The starting design was an 85-residue minibinder that laid its β-sheet across a mostly helical face of a ribosomal subunit interface protein from Planctomycetia. Every structure and binding effect here came from computation, and none was measured.

Target sequence: MQVKVSARHGHLGDDIQSQLKEKGEKLLHFFNRLTMIEVTVDLHKTPSGKLKVEILATAEHKHEFVATDEDGDVLTAFNKAVAHIKQQITHYKEKIQDHRRDPDHGGNNLRGGQ

Starting binder: GSSYYPGTQYIILDDDGNSVVVKSVEEAAEIALKLGKRLDVLGEDDDEPISFKKNVSYEKLLEVLKELSKKDKNIFILAYKKYLQ

The predicted pose of the binder on its target:
Amino acid sequence: MQVKVSARHGHLGDDIQSQLKEKGEKLLHFFNRLTMIEVTVDLHKTPSGKLKVEILATAEHKHEFVATDEDGDVLTAFNKAVAHIKQQITHYKEKIQDHRRDPDHGGNNLRGGQ
Amino acid sequence: GSSYYPGTQYIILDDDGNSVVVKSVEEAAEIALKLGKRLDVLGEDDDEPISFKKNVSYEKLLEVLKELSKKDKNIFILAYKKYLQ
């Protein structure tokens, strides 16, 4: 499992890069099928002075979640993008559960339980 | 002692893709209830949301958000305009 943090059109300070990497690792643990998180910060500000952050979250079986958001503060832009990723993952998990029916409603946890 | 977490952010996302960030727990609750009838609320480290699948009261939502802010600096509120129906 891996987290990558990069910037376009500039350089991220070491403190911000470390914070984004740590937060990306938290996102990686939000869904155990995720295998990689790529965070890209575009330091080329929009006309309104905002920074864009893109997150690519890659899961098993080549499933990908992509989100972009913006804010004047890079950590805030990242958190907004994380919200989009969490929403997409939640929808994906609900789709899988609806499609397969829940096999463990008969009582105890089927994994390891009887 | 009383707990106060002045750095807490509330990241609110609707199902049209609009995001907003506020630092007031009261404002976060007000905005969330305006944006959706179903709310999923979670802290930064949570992998399971606290789900309100029906209209939650302002007072109850405020209570939940305050409890989450004691342990997390970033609280995510996913608002849905419609039930999953």
């Amino acid at each position: 499992m891996q987290v990558k943090v990069s910037a376009r059109h500039g350089h991220l300070g070491d403190d911000i890069q470390s914070q984004l990497k740590e937060k990306g690792e938290k996102l990686l643990h939000f869904f155990n099928r995720l295998t990689m998180i790529e965070v890209t910060v575009d330091l080329h500000k929009t006309p309104s002075g905002k920074l864009k952050v893109e997150i690519l979250a890659t899961a098993e079986h080549k499933h990908e979640f992509v989100a972009t958001d913006e804010d004047g503060d890079v950590l805030t832009a990242f958190n907004k993008a994380v919200a989009h990723i969490k929403q997409q993952i939640t929808h994906y998990k609900e789709k899988i559960q609806d499609h397969r029916r829940d096999p463990d409603h008969g009582g105890n946890n089927l994994r390891g339980g009887q | 002692g009383s707990s106060y977490y002045p750095g807490t952010q509330y990241i609110i996302l609707d199902d049209d893709g609009n995001s907003v960030v506020v630092k007031s727990v009261e404002e976060a609750a007000e905005i969330a209830l305006k944006l959706g009838k179903r709310l999923d609320v979670l802290g930064e480290d949570d992998d399971e949301p606290i789900s309100f699948k029906k209209n939650v009261s302002y007072e109850k939502l405020l209570e939940v958000l305050k409890e989450l802010s004691k342990k997390d600096k970033n609280i995510f509120i996913l608002a849905y305009k419609k039930y999953l129906q």

On the binder's first strand, I11 rested against target N79, and L13 against target A83, H84 and Q87. On the second, S19 hydrogen-bonded to target D69. Binder F76, L78 and Y80, on the fifth strand, followed the target helix from V82 to H91. At the edges, binder R38 formed a salt bridge with target E94, and the acidic loop carrying E44 and D45 met target K23 and K26.

Round 1 paired L13->F with D46->Q, and predicted affinity fell far below the starting design's. F13 kept only target A83 of leucine's three partners, and the S19 hydrogen bond disappeared. Loop position 46 was marginal either way, so I suspect the ring was too bulky.

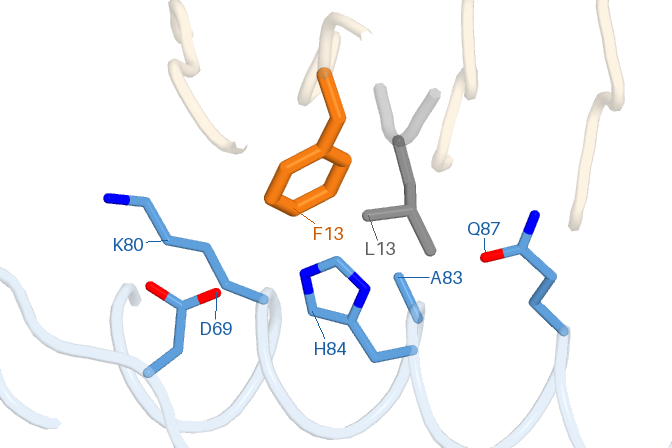
L13->F near target D69, K80, A83, H84 and Q87, with the old side chain gray, the new one orange and target residues blue. Here and below, any dashes link polar atoms that lie close in one sampled model; a bond that most other predictions lack is treated as absent in the text.

In round 2, D46->P with L84->M gave inferior computed binding. P46 reached target H29, but binder D45 lost its salt bridge to target K26 and D47 left target F30. Proline may have bent the loop unfavorably, while position 84 stayed peripheral.

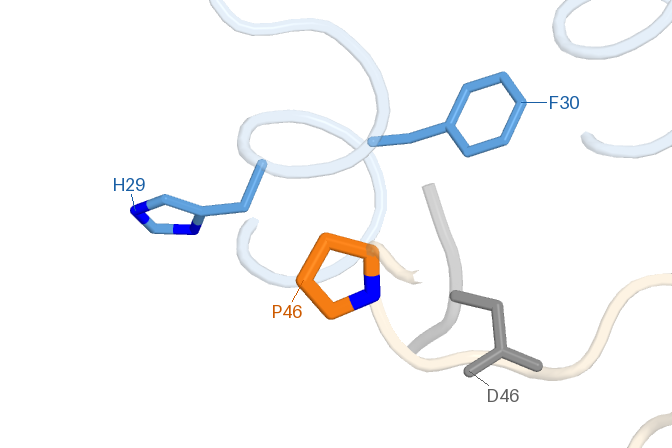
D46->P near target H29 and F30, with the old binder laid onto the new pose.

The round 3 variant, L13->F with E48->L, was predicted to bind far worse. It could not be placed reliably, leaving no contacts to interpret. E48 had only grazed target K93, so suspicion again fell on the phenylalanine.

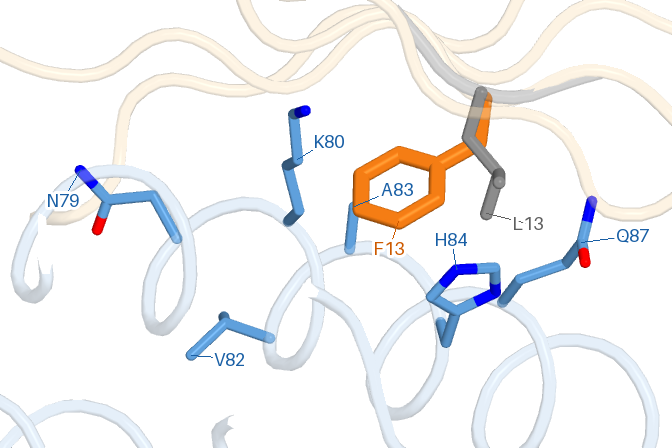
L13->F laid onto the earlier pose, near target N79, K80, V82, A83, H84 and Q87.

Swapped in for round 4, Q9->Y, D14->Y and D46->Y severely impaired predicted binding. Binder Q9 had hydrogen-bonded to target T76 and N79, and the D14 backbone to target Q87. With three large rings added, no dependable arrangement emerged, and no single substitution could be blamed.

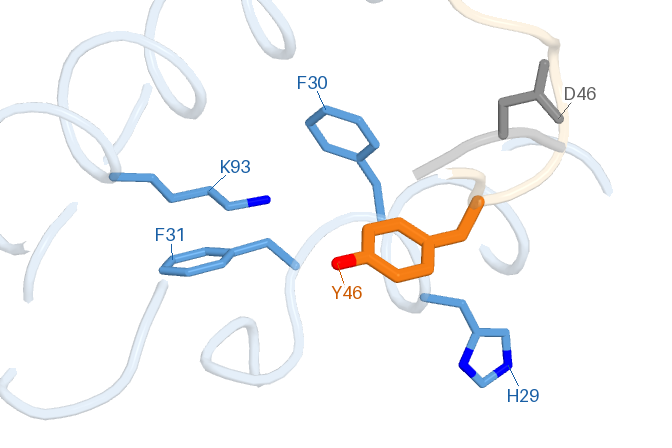
D46->Y near target H29, F30, F31 and K93.

Round 5 combined I11->L, D47->H and E48->Q, and modelled affinity dropped sharply. L11 touched target K80 as well as N79, but H47 only brushed target F30, Q48 had no lasting partner, and the binder moved. Stripping two acids from a loop near target lysines may have contributed.

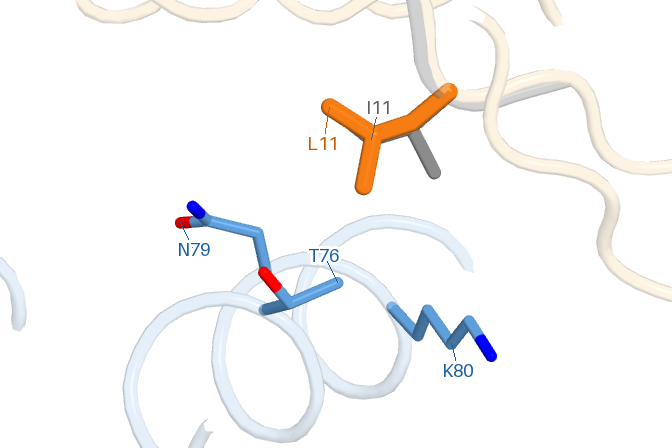
I11->L near target T76, N79 and K80, with the old binder laid onto the new pose.

In round 6, L13->F, D45->P and F76->Y gave far inferior predicted binding. The binder settled differently: P45 lay against target N79 and V82, abandoning K26, and Y76 slid toward target K80. New loop contacts apparently did not repay the loss of those made by binder I11 and S19.

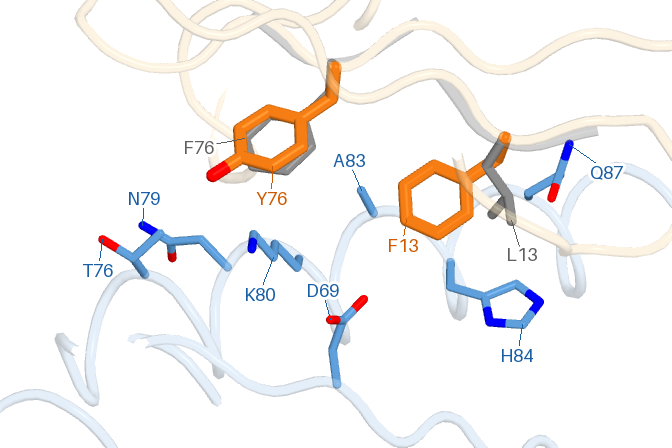
F76->Y and L13->F near target D69, T76, N79, K80, A83, H84 and Q87, with the old binder laid onto the new pose.

The round 7 variant, L13->V with L78->M, was predicted to bind better. V13 still covered target A83 and H84, M78 touched target K86 as well as Q87, and the binder's A79 backbone gained a hydrogen bond to that glutamine. A shorter side chain at 13 may have let the sheet sit closer. This became the best design so far.

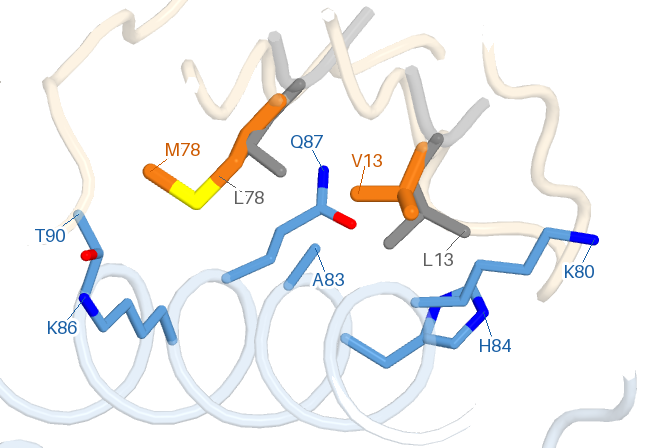
L13->V and L78->M near target K80, A83, H84, K86, Q87 and T90.

Introduced in round 8, V13->T, Y80->M and Y83->E impaired computed binding. T13 kept valine's partners but was more polar, M80 traded target Q87 for H91, and E83 lost the tyrosine's contact with that histidine. Any of these could have mattered.

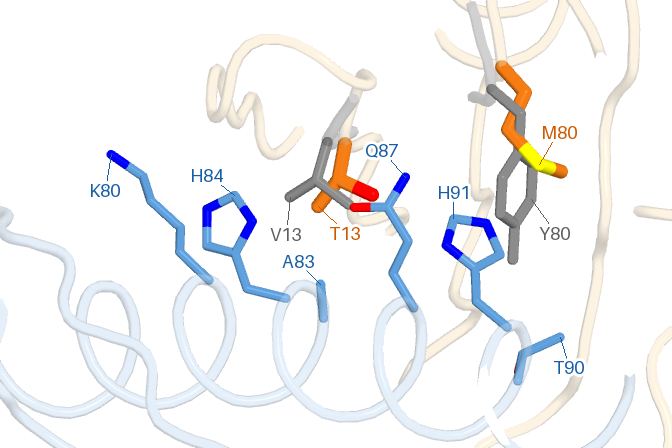
V13->T and Y80->M near target K80, A83, H84, Q87, T90 and H91.

Round 9 tried Q9->D with F76->I, and predicted affinity neither rose nor fell appreciably. Q9 had by then only skimmed target T76, so D9 had little to lose. I76 kept target A83 but gave up N79, V82 and K86, suggesting the ring's reach was dispensable. Neither substitution was kept.

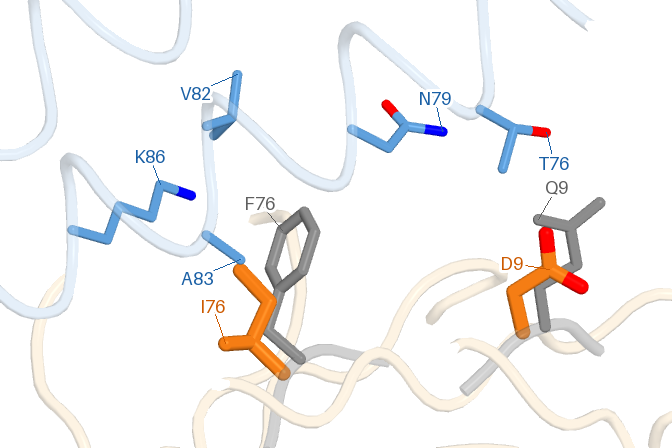
F76->I and Q9->D near target T76, N79, V82, A83 and K86.

In round 10, D14->N, K53->D and Y83->S gave inferior modelled binding. Position 14 remained marginal, but S83 no longer reached target H91, and D53 replaced a positive charge near target E94 with a negative one. Either could explain the decline.

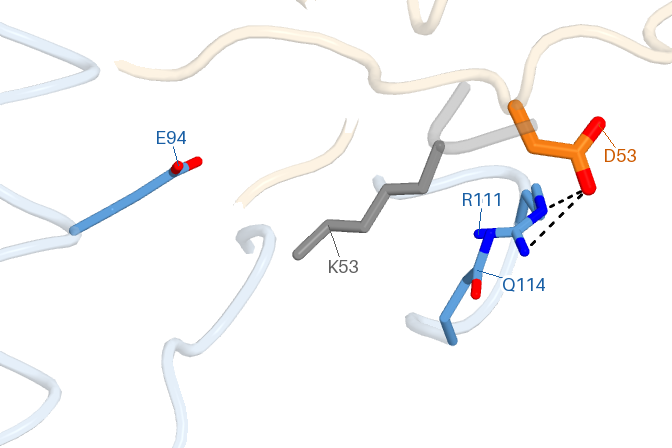
K53->D near target E94, R111 and Q114.

The round 11 variant, F76->L with Y83->W, was expected to bind about equally and was set aside. L76 held target A83 and K86, while W83 preserved the contact with target H91, consistent with a ring being useful at 83.

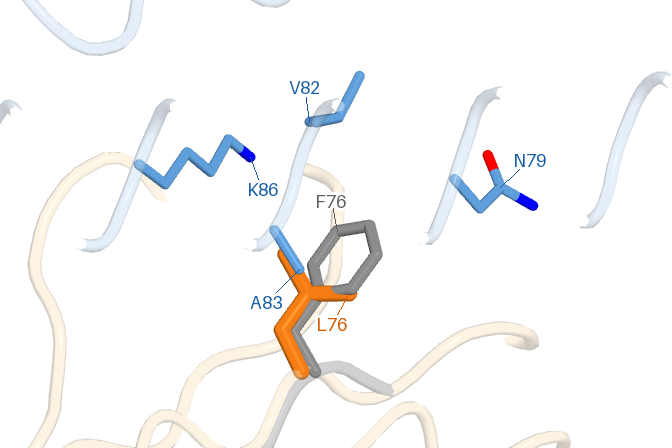
F76->L near target N79, V82, A83 and K86.

Brought in for round 12, S3->P, S51->T and M78->L boosted predicted binding. The restored leucine added target A83 to K86 and Q87, and binder Y83 gained a hydrogen bond to target E94. Positions 3 and 51 stayed off the interface, though indirect effects were possible. All three were carried forward in the new best design so far.

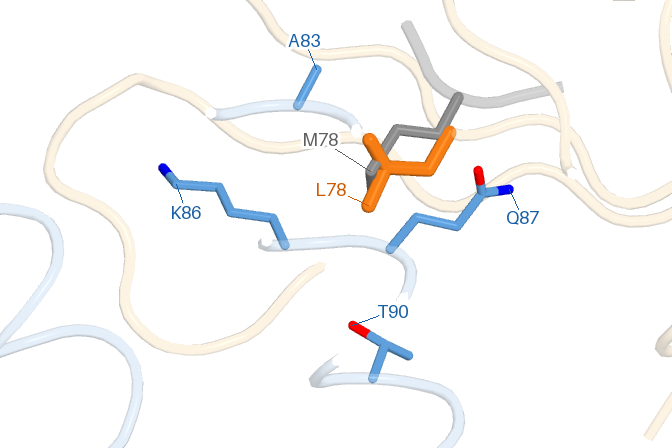
M78->L near target A83, K86, Q87 and T90.

Round 13 tested K37->E with L78->M, and computed affinity fell. M78 lost target A83, and binder N74 lost its hydrogen bond to target N79. Position 37 had no lasting contact either way. Leucine therefore seemed the better fit, which suggested that valine had driven round 7's gain.

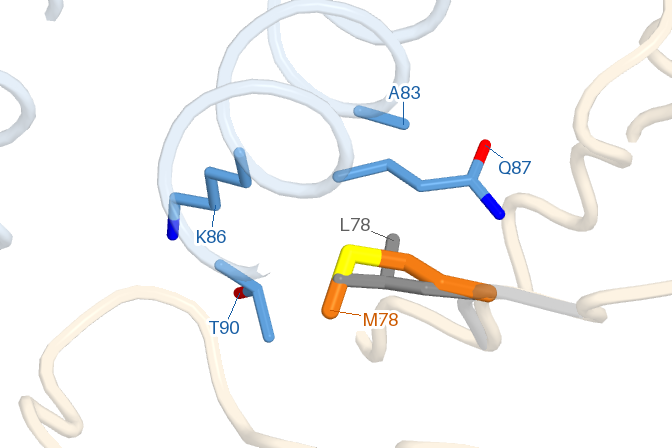
L78->M near target A83, K86, Q87 and T90.

In round 14, F76->L with Q85->H gave predicted binding indistinguishable from the best design so far. L76 retained only target A83, and H85 just brushed target E94 and D98. Position 76 again looked tolerant, but neither change was adopted.

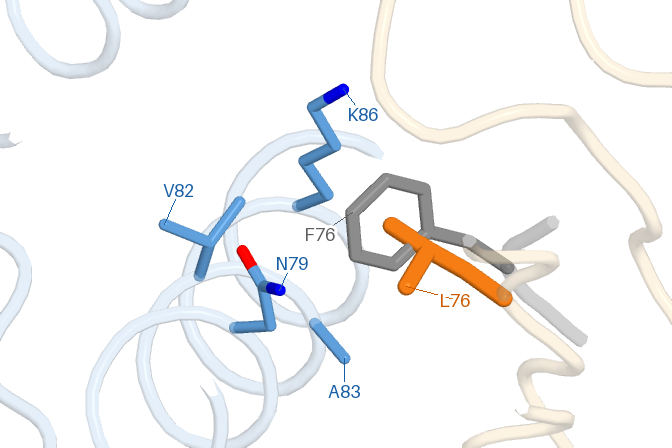
F76->L near target N79, V82, A83 and K86.

The round 15 variant, V13->I with D40->Y, was predicted to bind far worse. I13 added target Q87, and Y40 replaced an acid near target E94 with a hydrogen bond to it. Yet the binder moved, breaking contacts made by its L78, A79 and Y83. Extra bulk at either site may have displaced the sheet.

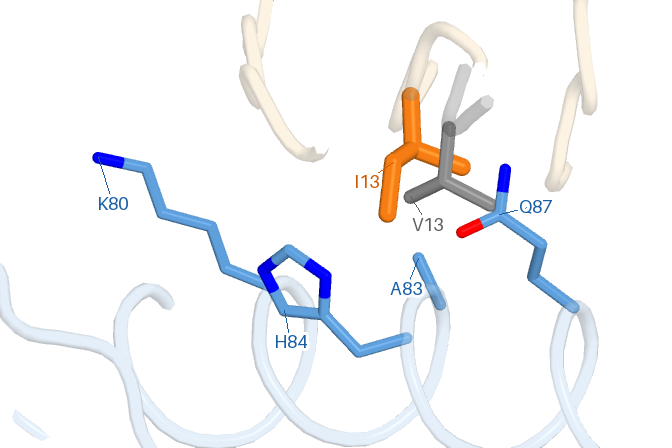
V13->I near target K80, A83, H84 and Q87.

Swapped in for round 16, N18->Q and D47->L did not noticeably alter modelled binding and were dropped. Both positions stayed on the fringe, 18 by target H84 and 47 by target H29 and F30. Binder Y83 lost its hold on target E94 without evident cost.

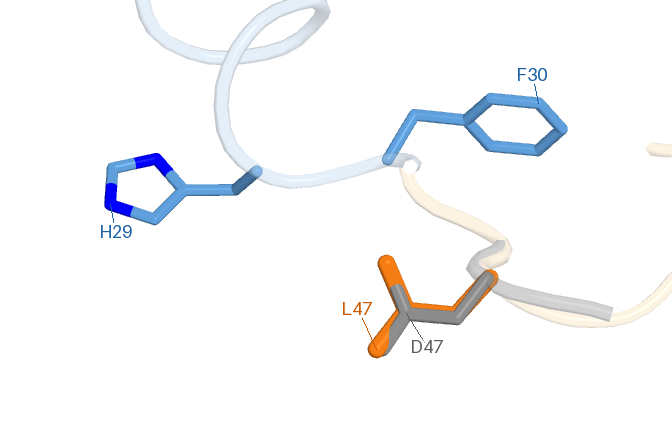
D47->L near target H29 and F30.

Round 17 joined R38->E with Y80->M, and expected affinity fell. The charge reversal removed the salt bridge to target E94, M80 again left target Q87 for H91, and binder Y83 lost both its partners. The damage appeared concentrated at this end of the helix.

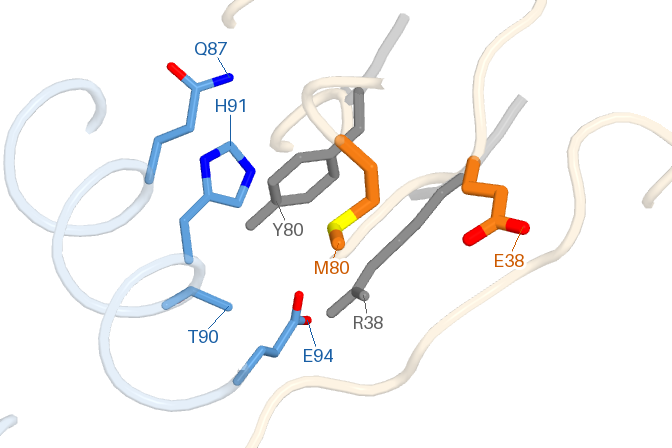
Y80->M and R38->E near target Q87, T90, H91 and E94.

In round 18, S19->Y with D45->V gave far inferior predicted binding, with no trustworthy placement. S19 had bonded to target D69 beside K80, where tyrosine may not fit, and valine could not replace the D45 salt bridge to target K26.

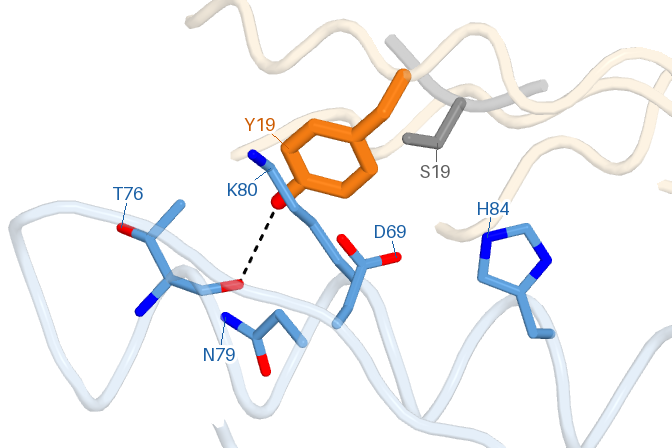
S19->Y near target D69, T76, N79, K80 and H84.

The overall best came from round 12 and differed from the start by S3->P, L13->V and S51->T. It was predicted to bind far better than the starting design, with a confidently modelled interface.

Final binder: GSPYYPGTQYIIVDDDGNSVVVKSVEEAAEIALKLGKRLDVLGEDDDEPITFKKNVSYEKLLEVLKELSKKDKNIFILAYKKYLQ

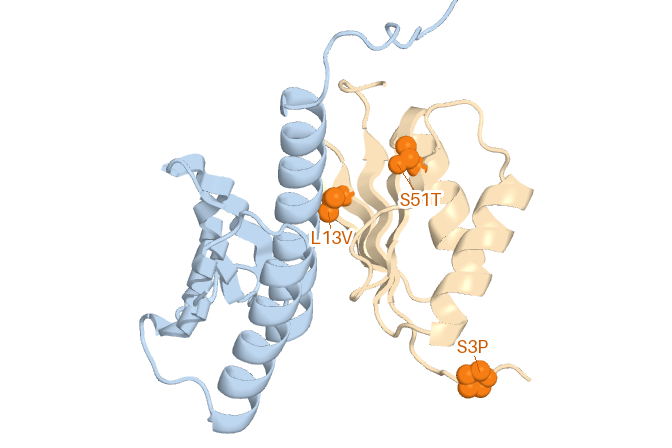
The final complex, target pale blue and binder pale orange, with side chains that differ from the start as orange spheres.

Since substitutions always came in groups, the lessons for each position are inferences. The predictions favored compact hydrophobic side chains against the target helix around A83: valine at binder 13, leucine at 78, and I11 alongside target N79 and K80. Position 76 accepted phenylalanine, leucine or isoleucine, all of which touched target A83.

Around that core, they favored a small hydrogen-bonding residue at binder 19 for target D69, tyrosine at 80 for target Q87, and an aromatic at 83 for target H91. Charges were best kept complementary, with binder R38 facing target E94 and binder E44 and D45 facing target K23 and K26. The changes to avoid, going by the variants with poorer predicted binding, were extra bulk at binder 13, 19 or 40, proline at 45 or 46, and loss of those salt bridges.